Target: Antibiotic biosynthesis monooxygenase, from Desulfobacterales: MIIVIFRMEVLVVKRKEFLQTAPVILSTASREPGCLTHNFGQDLEGENRFIVVQTWENQSGLDAYWCSDRFGTFMGTFHLLKNKPTIEIHAVSFTSGMEAIKAARSRVESMDTKSQQKPSQRSAK

Starting design, a nanobody: QVQLQESGGGVVGPGGSLRLACAFSGRTSSIKLVAWFRQTPGEERDFVAAIFGSDGITSYGDFVEGRFTITRDNAKNTVNLQMNFLKPEDTADYYCAAYASGSDGYSYFYWGQGTQVTVSS

The two are predicted to dock like this:
Amino acid sequence: MIIVIFRMEVLVVKRKEFLQTAPVILSTASREPGCLTHNFGQDLEGENRFIVVQTWENQSGLDAYWCSDRFGTFMGTFHLLKNKPTIEIHAVSFTSGMEAIKAARSRVESMDTKSQQKPSQRSAK
Amino acid sequence: QVQLQESGGGVVGPGGSLRLACAFSGRTSSIKLVAWFRQTPGEERDFVAAIFGSDGITSYGDFVEGRFTITRDNAKNTVNLQMNFLKPEDTADYYCAAYASGSDGYSYFYWGQGTQVTVSS
Repeated sequence: MIIVIFRMEVLVVKRKEFLQTAPVILSTASREPGCLTHNFGQDLEGENRFIVVQTWENQSGLDAYWCSDRFGTFMGTFHLLKNKPTIEIHAVSFTSGMEAIKAARSRVESMDTKSQQKPSQRSAK
Repeated sequence: QVQLQESGGGVVGPGGSLRLACAFSGRTSSIKLVAWFRQTPGEERDFVAAIFGSDGITSYGDFVEGRFTITRDNAKNTVNLQMNFLKPEDTADYYCAAYASGSDGYSYFYWGQGTQVTVSS
């Protein structure tokens, strides 16, 4: 499984144009063969920063999408950005959910219970 | 560089149908996608439908729910929006937009002037 993250900072004067174009151009992304999820969001900590997060089944579908005219059209919006977008590509061999947090909290609680009973010290001299 | 002209708007009863057309002129070979948007009073423009020029893949806004169909007519150099089962909520100004390369090498949306659709209850 592959995770792709685009981070974009839009020129202040181009914000309206970007919001009218990029979501429309990307609207087919979730239906691309091999695309499992597609999310387009605004960073609440930066009013002109936007994030696209996608998960892909494998590299083959992702490569086909990147080579498509649809993705080329999305790259055409990059002139609206303050700088080139940043892209992160992560190959993922392991996935976990809320159970990882619960497991971590259980380990800490178990250690706290055991550490309340001081271990006997060896007298060594 | 690309000029757009909408037509086909009008008044129709609930459940009725309308067919909107968007005719292109000028530098039409630079068009990468054509989209329809709509705007209701007091709201921002909502995405309705899009069709990509190179492969004809289409996309629709969630509210369309299978009722609208976007098509391309190469012979007439137009893109059409067939609107069926119209509801009062579909009342809006409908805008055609083309995403196309300008002479500077950048791409822009070029907008039409809009056509009014009114679904009277």

Every structure and every outcome below is a computer prediction, and nothing has been tested at the bench.

## Step 1: F52I

Q: Phe52 of the binder, counting straight along the chain, sits in CDR2, the second of the nanobody's three variable loops. The substitution F52I swaps its aromatic ring for a smaller, branched aliphatic chain. Does the starting design, which is the current lead, gain or lose?

A: F52I is predicted to diminish binding strongly, so Phe52 stays. In the current lead, Phe52 packs against the target's Ile25, Thr28 and Arg70. With Ile52 the model settles on no clear placement, so there are no new contacts to compare. The likely loss is the broad aromatic surface, which isoleucine cannot replace.

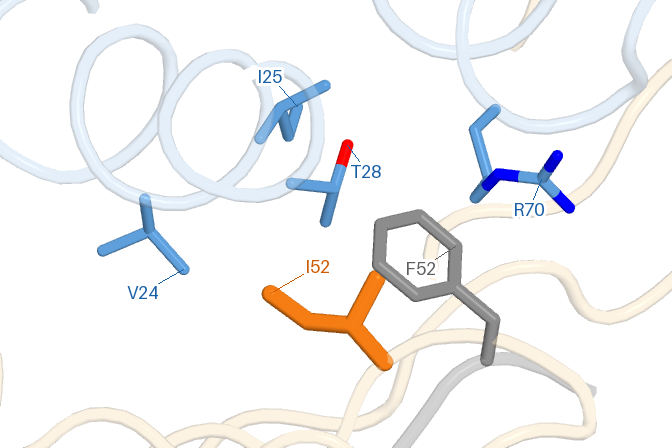
F52I in close-up, with the old side chain in gray, the new one in orange and the target's Val24, Ile25, Thr28 and Arg70 in blue. Dashes in these pictures mark polar contacts in a single prediction; only those that persist from model to model count as bonds in the text.

## Step 2: D55N and T58S

Q: Two more CDR2 residues change together. D55N removes a negative charge but keeps a similar size, and T58S trims a methyl group. What happens to the current lead?

A: The pair comes out far behind in the prediction, and neither substitution is kept. Asp55 forms a salt bridge with the target's Arg70, while Thr58 bonds to Arg31 through its backbone. The variant yields no trustworthy pose. Asparagine has no charge to offer Arg70, which may be the larger problem, but the two changes were not separated.

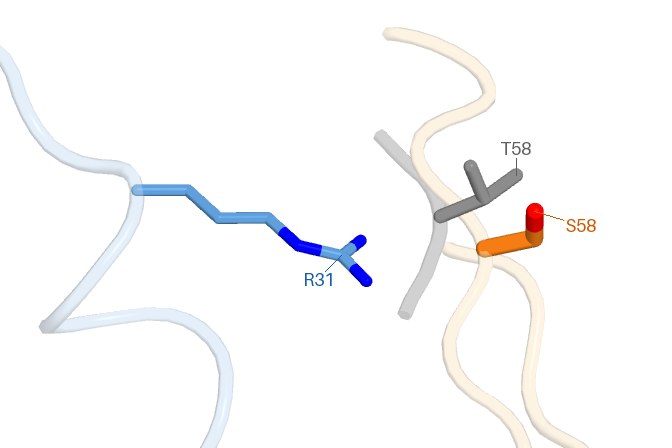
T58S in close-up, beside the target's Arg31.

## Step 3: K32F and Y106W

Q: K32F, in CDR1, turns a positive side chain into an aromatic one. Y106W, in CDR3, exchanges one aromatic residue for a larger one. Is this extra aromatic surface useful?

A: Together they are predicted to impair binding by a wide margin, and the current lead is unchanged. There, Lys32 packs on the target's Thr73 and Tyr106 on its His79. No reliable placement emerges for the variant, and these two modest contacts do not explain so large a drop.

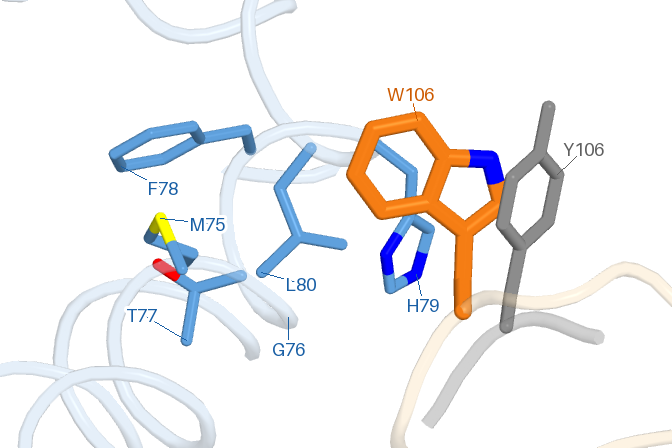
Y106W laid onto the earlier design's pose, near the target's Met75, Gly76, Thr77, Phe78, His79 and Leu80.

## Step 4: S107P

Q: Ser107 lies in CDR3. S107P replaces a small polar side chain with proline's bulkier, nonpolar ring. How does the design respond?

A: S107P is predicted to boost binding greatly, and it becomes part of the current lead. Ser107 has only slight contact with the target's Gly76 and His79. Pro107 packs on Gly76 and forms a hydrogen bond to His79 through its backbone. Nearby, Tyr108 now packs on His79, although Lys32 gives up Thr73. Proline's larger nonpolar surface probably suits this spot better than serine.

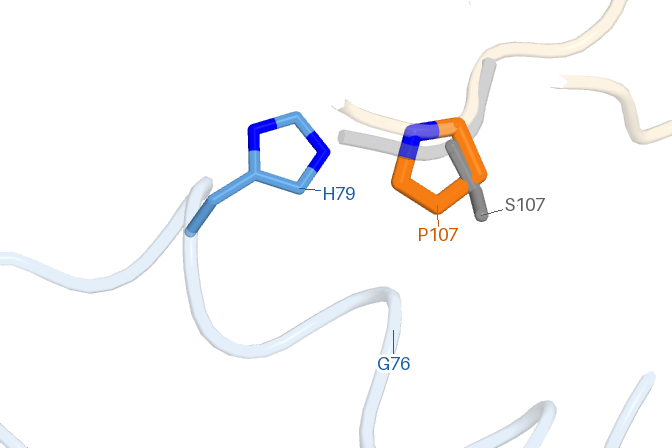
S107P in close-up, with the target's Gly76 and His79.

## Step 5: Y99I

Q: Tyr99 is also in CDR3. Y99I removes both an aromatic ring and a hydroxyl group, leaving a compact greasy side chain. Does the current lead tolerate that?

A: On its own, Y99I comes out far behind in the prediction, so Tyr99 remains. Tyr99 packs on the target's Thr21, Ile25 and Thr73, and its side chain bonds to the backbone of Thr77. Ile99 keeps Thr21 and Ile25 but loses the other two, and the binder's Leu33 lets go of Ile25. Isoleucine has no polar group to restore the hydrogen bond, a plausible cost in this setting.

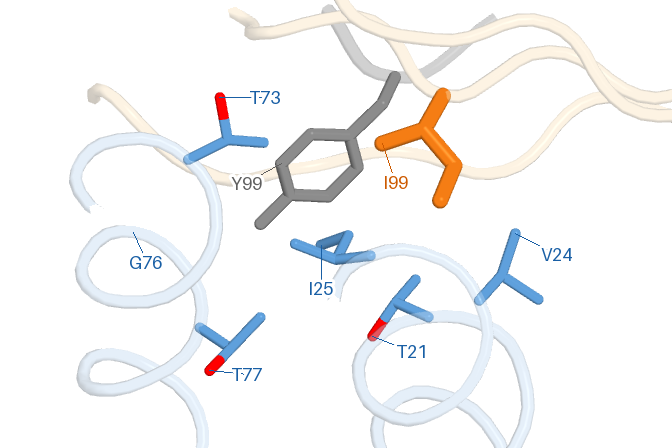
Y99I in close-up, with the target's Thr21, Val24, Ile25, Thr73, Gly76 and Thr77.

## Step 6: T58R and Y106R

Q: Here two arginines arrive at once: T58R in CDR2 and Y106R in CDR3. Both are long and positively charged. Do they help, hurt or neither?

A: Predicted binding is about the same, and the current lead keeps Thr58 and Tyr106. Arg58 still bonds to the target's Arg31 through its backbone, and Arg106 still packs on His79, while Phe52 loses Thr28. A bond made by the backbone need not depend on the side chain, which may be why T58R is tolerated here.

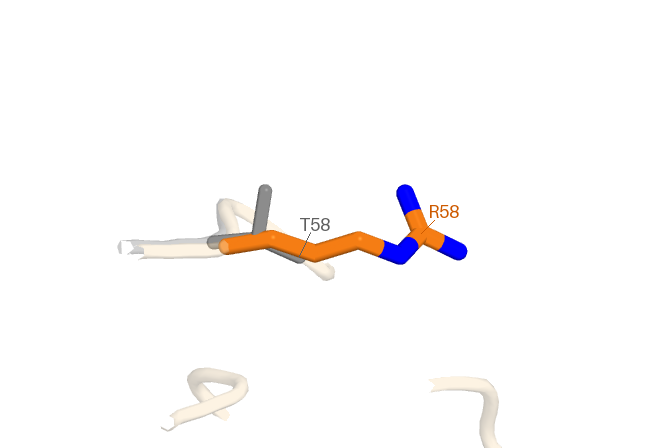
T58R in close-up, where no target residue is near enough to be drawn.

## Step 7: Y106A and Y108N

Q: Two CDR3 tyrosines shrink together. Y106A leaves only a methyl group, and Y108N leaves a short polar side chain. Can the loop spare them?

A: This pair is predicted to diminish binding, and both tyrosines stay. Tyr106 packs on the target's His79, and Tyr108 on Glu17 and His79. Ala106 only grazes His79, Asn108 only grazes Glu17, and Pro107 loses its backbone bond to His79. The smaller side chains probably leave too little surface against the target, though the pair cannot say which loss matters more.

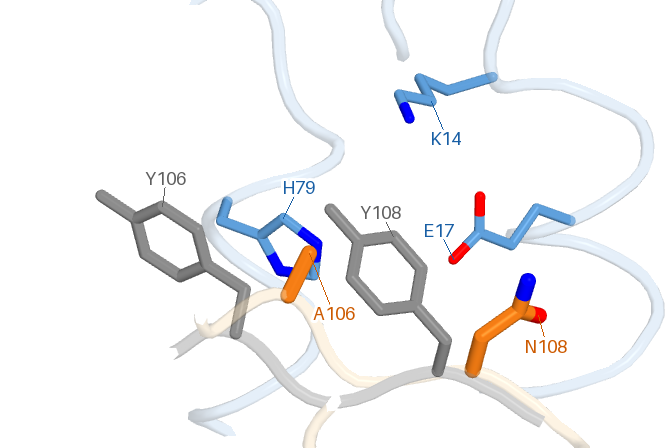
Y106A and Y108N in close-up, with the target's Lys14, Glu17 and His79.

## Step 8: Y106W and P107S

Q: Y106W enlarges an aromatic residue in CDR3, while P107S puts serine back next to it. Where does the current lead go from here?

A: The double substitution is predicted to impair binding severely, and it is dropped. Trp106 still packs on the target's His79. Ser107, however, has only slight contact with Gly76 and His79, without Pro107's packing or backbone bond, and Tyr99 loses Thr21. The smaller, polar serine may account for part of the fall, in line with step 4, but Y106W was changed too.

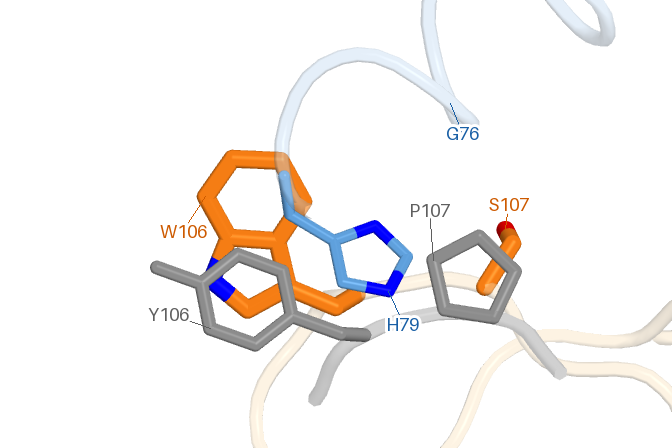
Y106W and P107S in close-up, with the target's Gly76 and His79.

## Step 9: I57L and Y99I

Q: Y99I returns, now paired with I57L in CDR2, which keeps the same size and greasiness but changes the branching. Does the partner make a difference?

A: The pair comes out ahead in the prediction, and both substitutions join the current lead. Leu57 keeps Ile57's packing on the target's Thr28 and Arg70 and adds Arg31. Ile99 again loses Thr73 and the bond to Thr77, but packs on Val24 as well as Thr21 and Ile25. Lys32 gains a salt bridge with Asp69 and packs on Thr73, and Leu33 trades Ile25 for Val24. Against this, Phe47 loses Val24 and Pro107 its backbone bond to His79. The added charge pairing may help, but I57L was never tried alone, so the credit belongs to the combination.

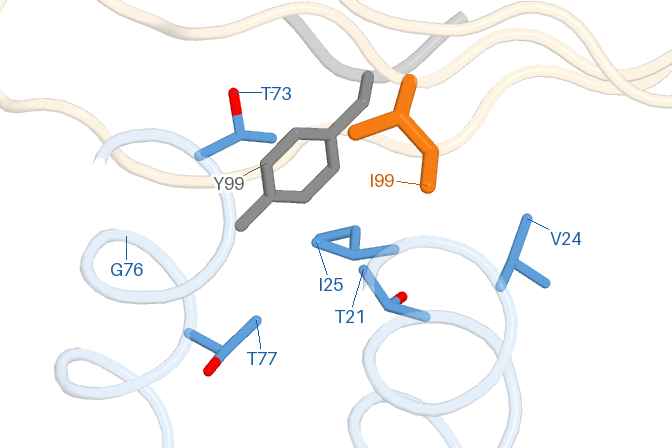
Y99I in close-up, with the target's Thr21, Val24, Ile25, Thr73, Gly76 and Thr77.

## Step 10: D55A and Y106P

Q: D55A strips a charged CDR2 side chain down to a methyl group, and Y106P replaces a CDR3 aromatic with proline. What does the current lead make of this?

A: Predicted binding falls sharply, and both original residues stay. Asp55 has its salt bridge with the target's Arg70. Tyr106 now bonds to Lys14 and Glu17 and packs on Glu17, His79 and Leu80. The model finds no dependable pose for the variant. Alanine cannot pair with Arg70's charge and proline lacks tyrosine's hydroxyl, so either change could be costly.

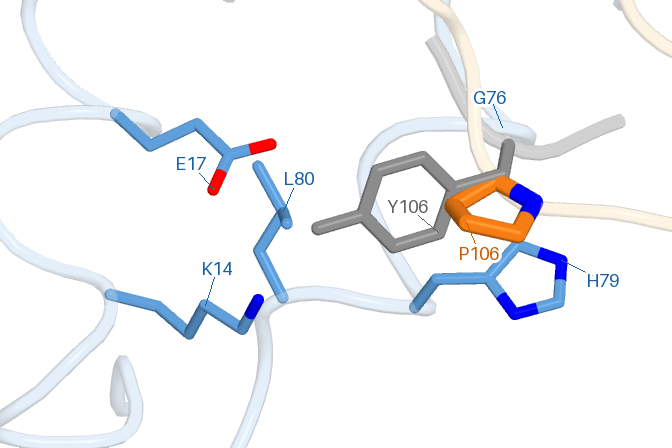
Y106P laid onto the earlier design's pose, near the target's Lys14, Glu17, Gly76, His79 and Leu80.

## Step 11: G105N and Y106E

Q: In CDR3, G105N adds a polar side chain where there was none, and Y106E exchanges an aromatic ring for a negative charge. Is the loop better off?

A: No: the pair comes out far behind in the prediction, and the current lead stands. Glu106 bonds to and packs on the target's His79 but loses Lys14, Glu17 and Leu80. Asn105 grazes Gly76, much as Gly105 grazed Gly76 and His79. Asp104 loses its backbone bond to His79 and its packing there, and Phe52 loses Thr73. A negative charge near the target's own Glu17 is probably unwelcome.

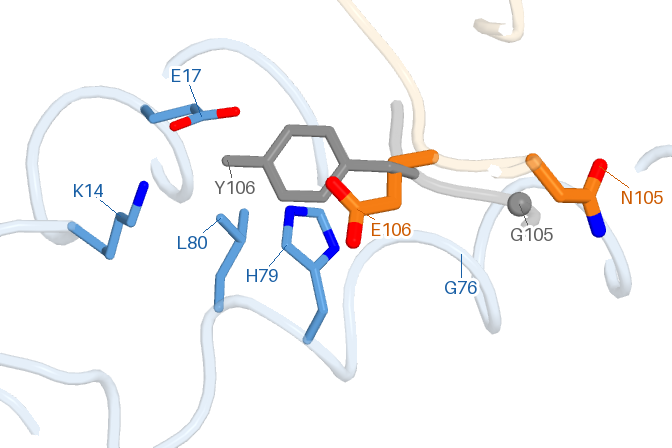
G105N and Y106E in close-up, with the target's Lys14, Glu17, Gly76, His79 and Leu80.

## Step 12: F52R and Y106N

Q: F52R brings a long positive side chain into CDR2, and Y106N a short polar one into CDR3. Can polar groups take over from these two aromatics?

A: Apparently not, since the pair is predicted to diminish binding strongly and is left out. Phe52 packs on the target's Ile25, Thr28, Arg70 and Thr73, and Tyr106 holds the contacts described in step 10. The variant has no credible pose. Arg52 would bring positive charge towards the target's Arg70, a likely source of repulsion, but Y106N may contribute as well.

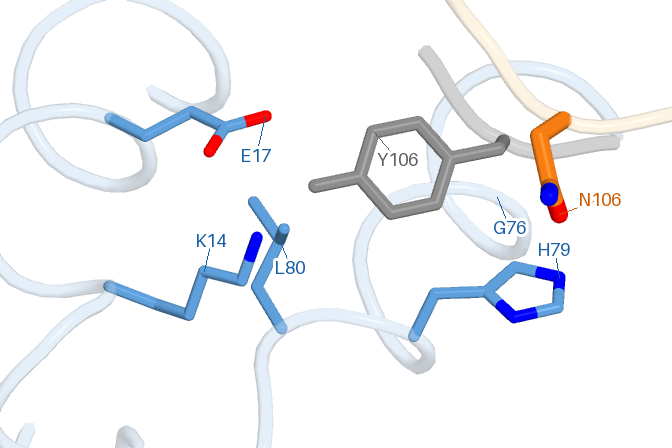
Y106N laid onto the earlier design's pose, near the target's Lys14, Glu17, Gly76, His79 and Leu80.

## Step 13: F109L

Q: Phe109 is near the end of CDR3. F109L stays greasy but gives up the aromatic ring. Is greasiness enough?

A: F109L alone is predicted to impair binding by a large margin, and Phe109 is retained. Phe109 packs on the target's Gln20 and Thr21, whereas Leu109 reaches only Thr21. Elsewhere, Thr58 loses its backbone bond to Arg31, and Pro107 its packing on Thr21. Leucine's smaller, non-aromatic side chain probably covers this patch less well.

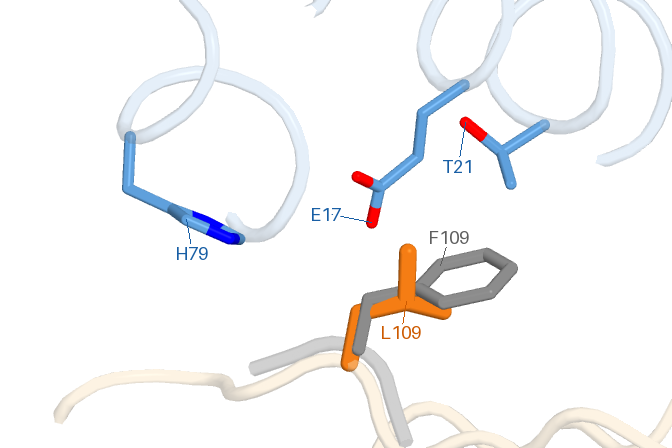
F109L in close-up, with the old binder laid onto the new pose, near the target's Glu17, Thr21 and His79.

## Step 14: S59H and F109H

Q: Two histidines come in: S59H enlarges a small CDR2 residue, and F109H puts a more polar ring in CDR3. Do they fit?

A: The pair comes out far behind in the prediction, so Ser59 and Phe109 stay. Ser59 bonds to the target's Ser27 and packs on Ser27 and Thr28, while Phe109 packs on Gln20 and Thr21. No pose for the variant can be trusted. Histidine is bulkier than serine and more polar than phenylalanine, so either site could be the trouble.

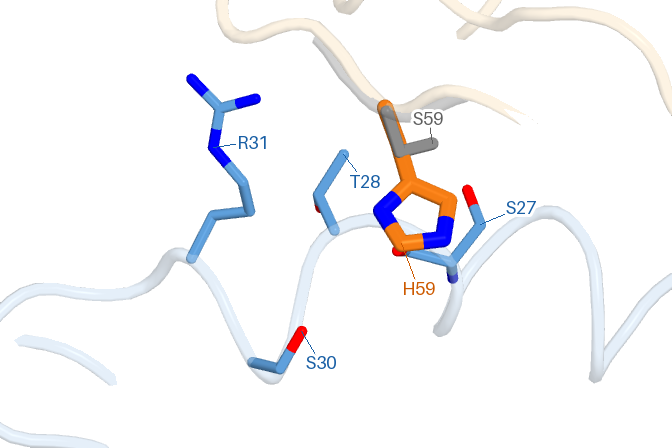
S59H laid onto the earlier design's pose, near the target's Ser27, Thr28, Ser30 and Arg31.

## Step 15: K32F and F109S

Q: K32F swaps charge for an aromatic ring in CDR1, and F109S swaps an aromatic ring for a tiny polar group in CDR3. What is the effect?

A: It is a large predicted loss of binding, and neither substitution is carried forward. Lys32 has a salt bridge with the target's Asp69 and packs on Thr73, while Phe109 covers Gln20 and Thr21. The model reaches no firm placement. Phenylalanine cannot pair with Asp69's charge, and serine is far smaller than phenylalanine, so both may contribute.

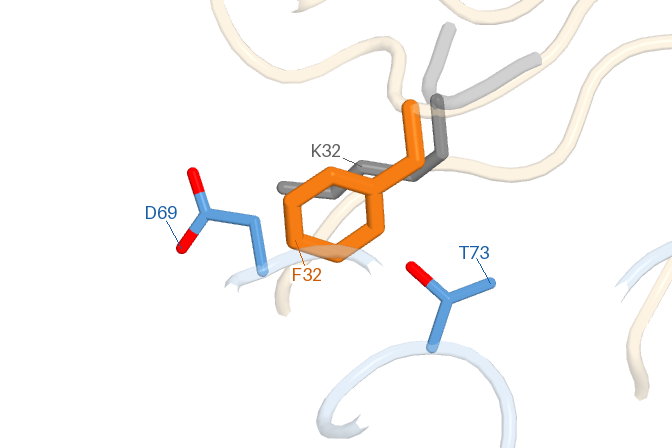
K32F in close-up, with the target's Asp69 and Thr73.

## Step 16: F52H and I99E

Q: F52H keeps a ring in CDR2 but makes it smaller and more polar. I99E places a negative charge in CDR3. Can the current lead absorb both?

A: The two are predicted to impair binding heavily, and both are set aside. Phe52 packs on the target's Ile25, Thr28, Arg70 and Thr73, and Ile99 on Thr21, Val24 and Ile25. Again the variant has no clear pose. A charged glutamate is a poor match for greasy Val24 and Ile25, a likely but unisolated cause.

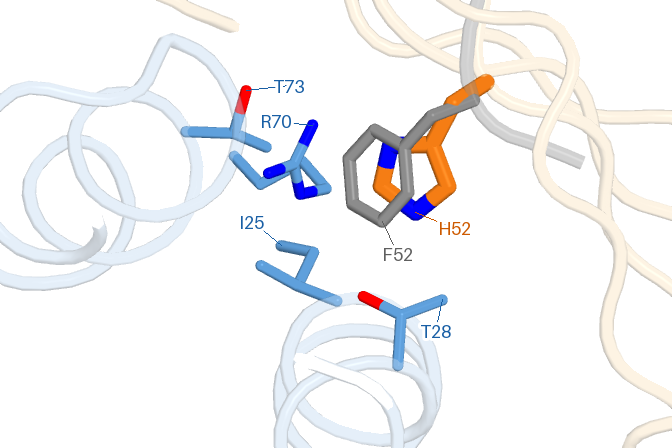
F52H in close-up, with the target's Ile25, Thr28, Arg70 and Thr73.

## Step 17: L33V and F52W

Q: L33V makes a CDR1 side chain slightly smaller, and F52W gives CDR2 a larger aromatic with a polar group in its ring. Which way does this go?

A: The pair is predicted to improve binding, and both substitutions enter the current lead. Val33 keeps Leu33's packing on the target's Val24. Trp52 keeps all of Phe52's partners, Ile25, Thr28, Arg70 and Thr73, and adds a hydrogen bond to Thr28. Tryptophan's size and extra polar group plausibly help, though L33V came with it.

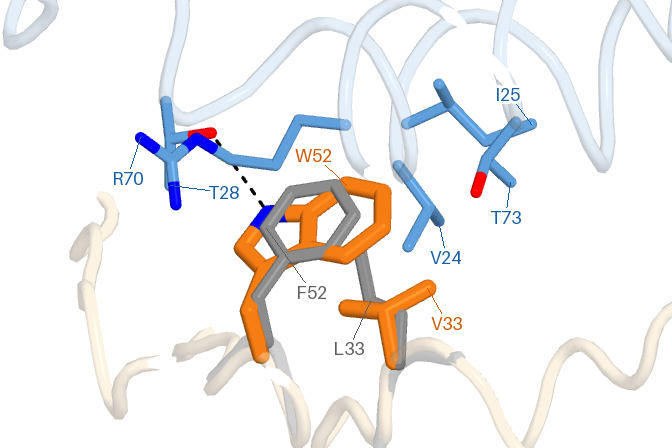
L33V and F52W in close-up, with the target's Val24, Ile25, Thr28, Arg70 and Thr73.

## Step 18: G105F and F109Y

Q: G105F gives a bare CDR3 position a large aromatic ring, and F109Y adds a hydroxyl to an existing one. Does the current lead benefit?

A: The pair comes out behind in the prediction, and the current lead keeps Gly105 and Phe109. Phe105 only grazes the target's Gly72, Gly76 and His79, while Tyr109 still packs on Gln20 and Thr21. There are gains: Ser59 bonds to the backbone of Ser27, Asp104 bonds to His79, and Pro107 packs on Leu80. The framework residue Trp111, however, loses both its bond to Gln20 and its packing there. The contacts point both ways and do not settle the reason.

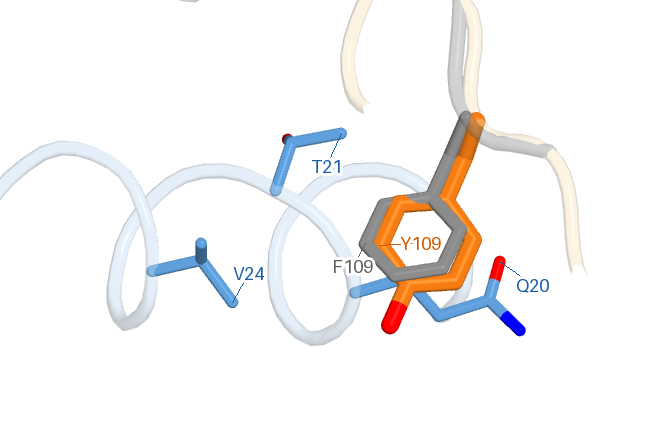
F109Y in close-up, with the target's Gln20, Thr21 and Val24.

## The final design

The best design is the lead from step 17, which carries L33V, F52W, I57L, Y99I and S107P. It is predicted to bind far better than the starting design.

Final design: QVQLQESGGGVVGPGGSLRLACAFSGRTSSIKVVAWFRQTPGEERDFVAAIWGSDGLTSYGDFVEGRFTITRDNAKNTVNLQMNFLKPEDTADYYCAAIASGSDGYPYFYWGQGTQVTVSS

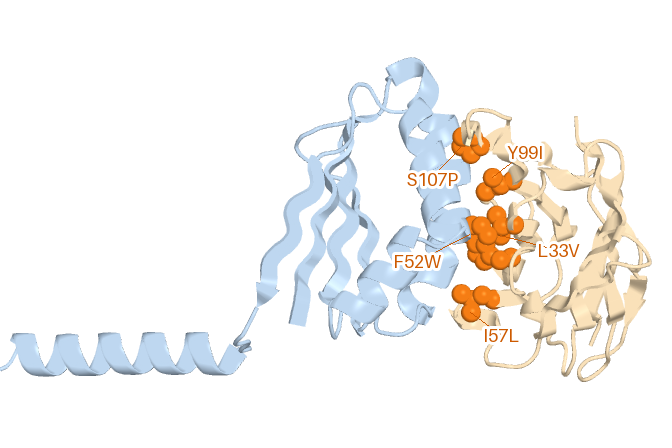
The whole final complex, with the target in pale blue, the binder in pale orange and the side chains that differ from the start as orange spheres.

## What this target wants from a binder

The predictions favor a large aromatic at position 52, over the target's Ile25, Thr28, Arg70 and Thr73. Isoleucine failed there alone, and arginine and histidine failed in pairs; tryptophan did well, but alongside L33V. Position 109 favors phenylalanine against Gln20 and Thr21: leucine alone was much worse, and histidine, serine and tyrosine all fell behind in pairs.

Proline at 107 is the clearest single gain. Tyrosine at 106 reaches Lys14, Glu17, His79 and Leu80, and most replacements came out behind, always with a partner; arginine, tried with T58R in an earlier lead, made no difference.

Charges should match. Asp55 faces Arg70 and Lys32 faces Asp69, and every substitution that removed either charge fell far behind, though never alone. Near Val24 and Ile25, small greasy side chains at 33 and 99 serve the final design. Ile99 needs the right company, since it failed alone and succeeded with Leu57.

What to avoid, as far as these predictions go, is negative charge at 99 or 106, positive charge at 52, and added side chains at Gly105, with the caution that each was tested only in a pair.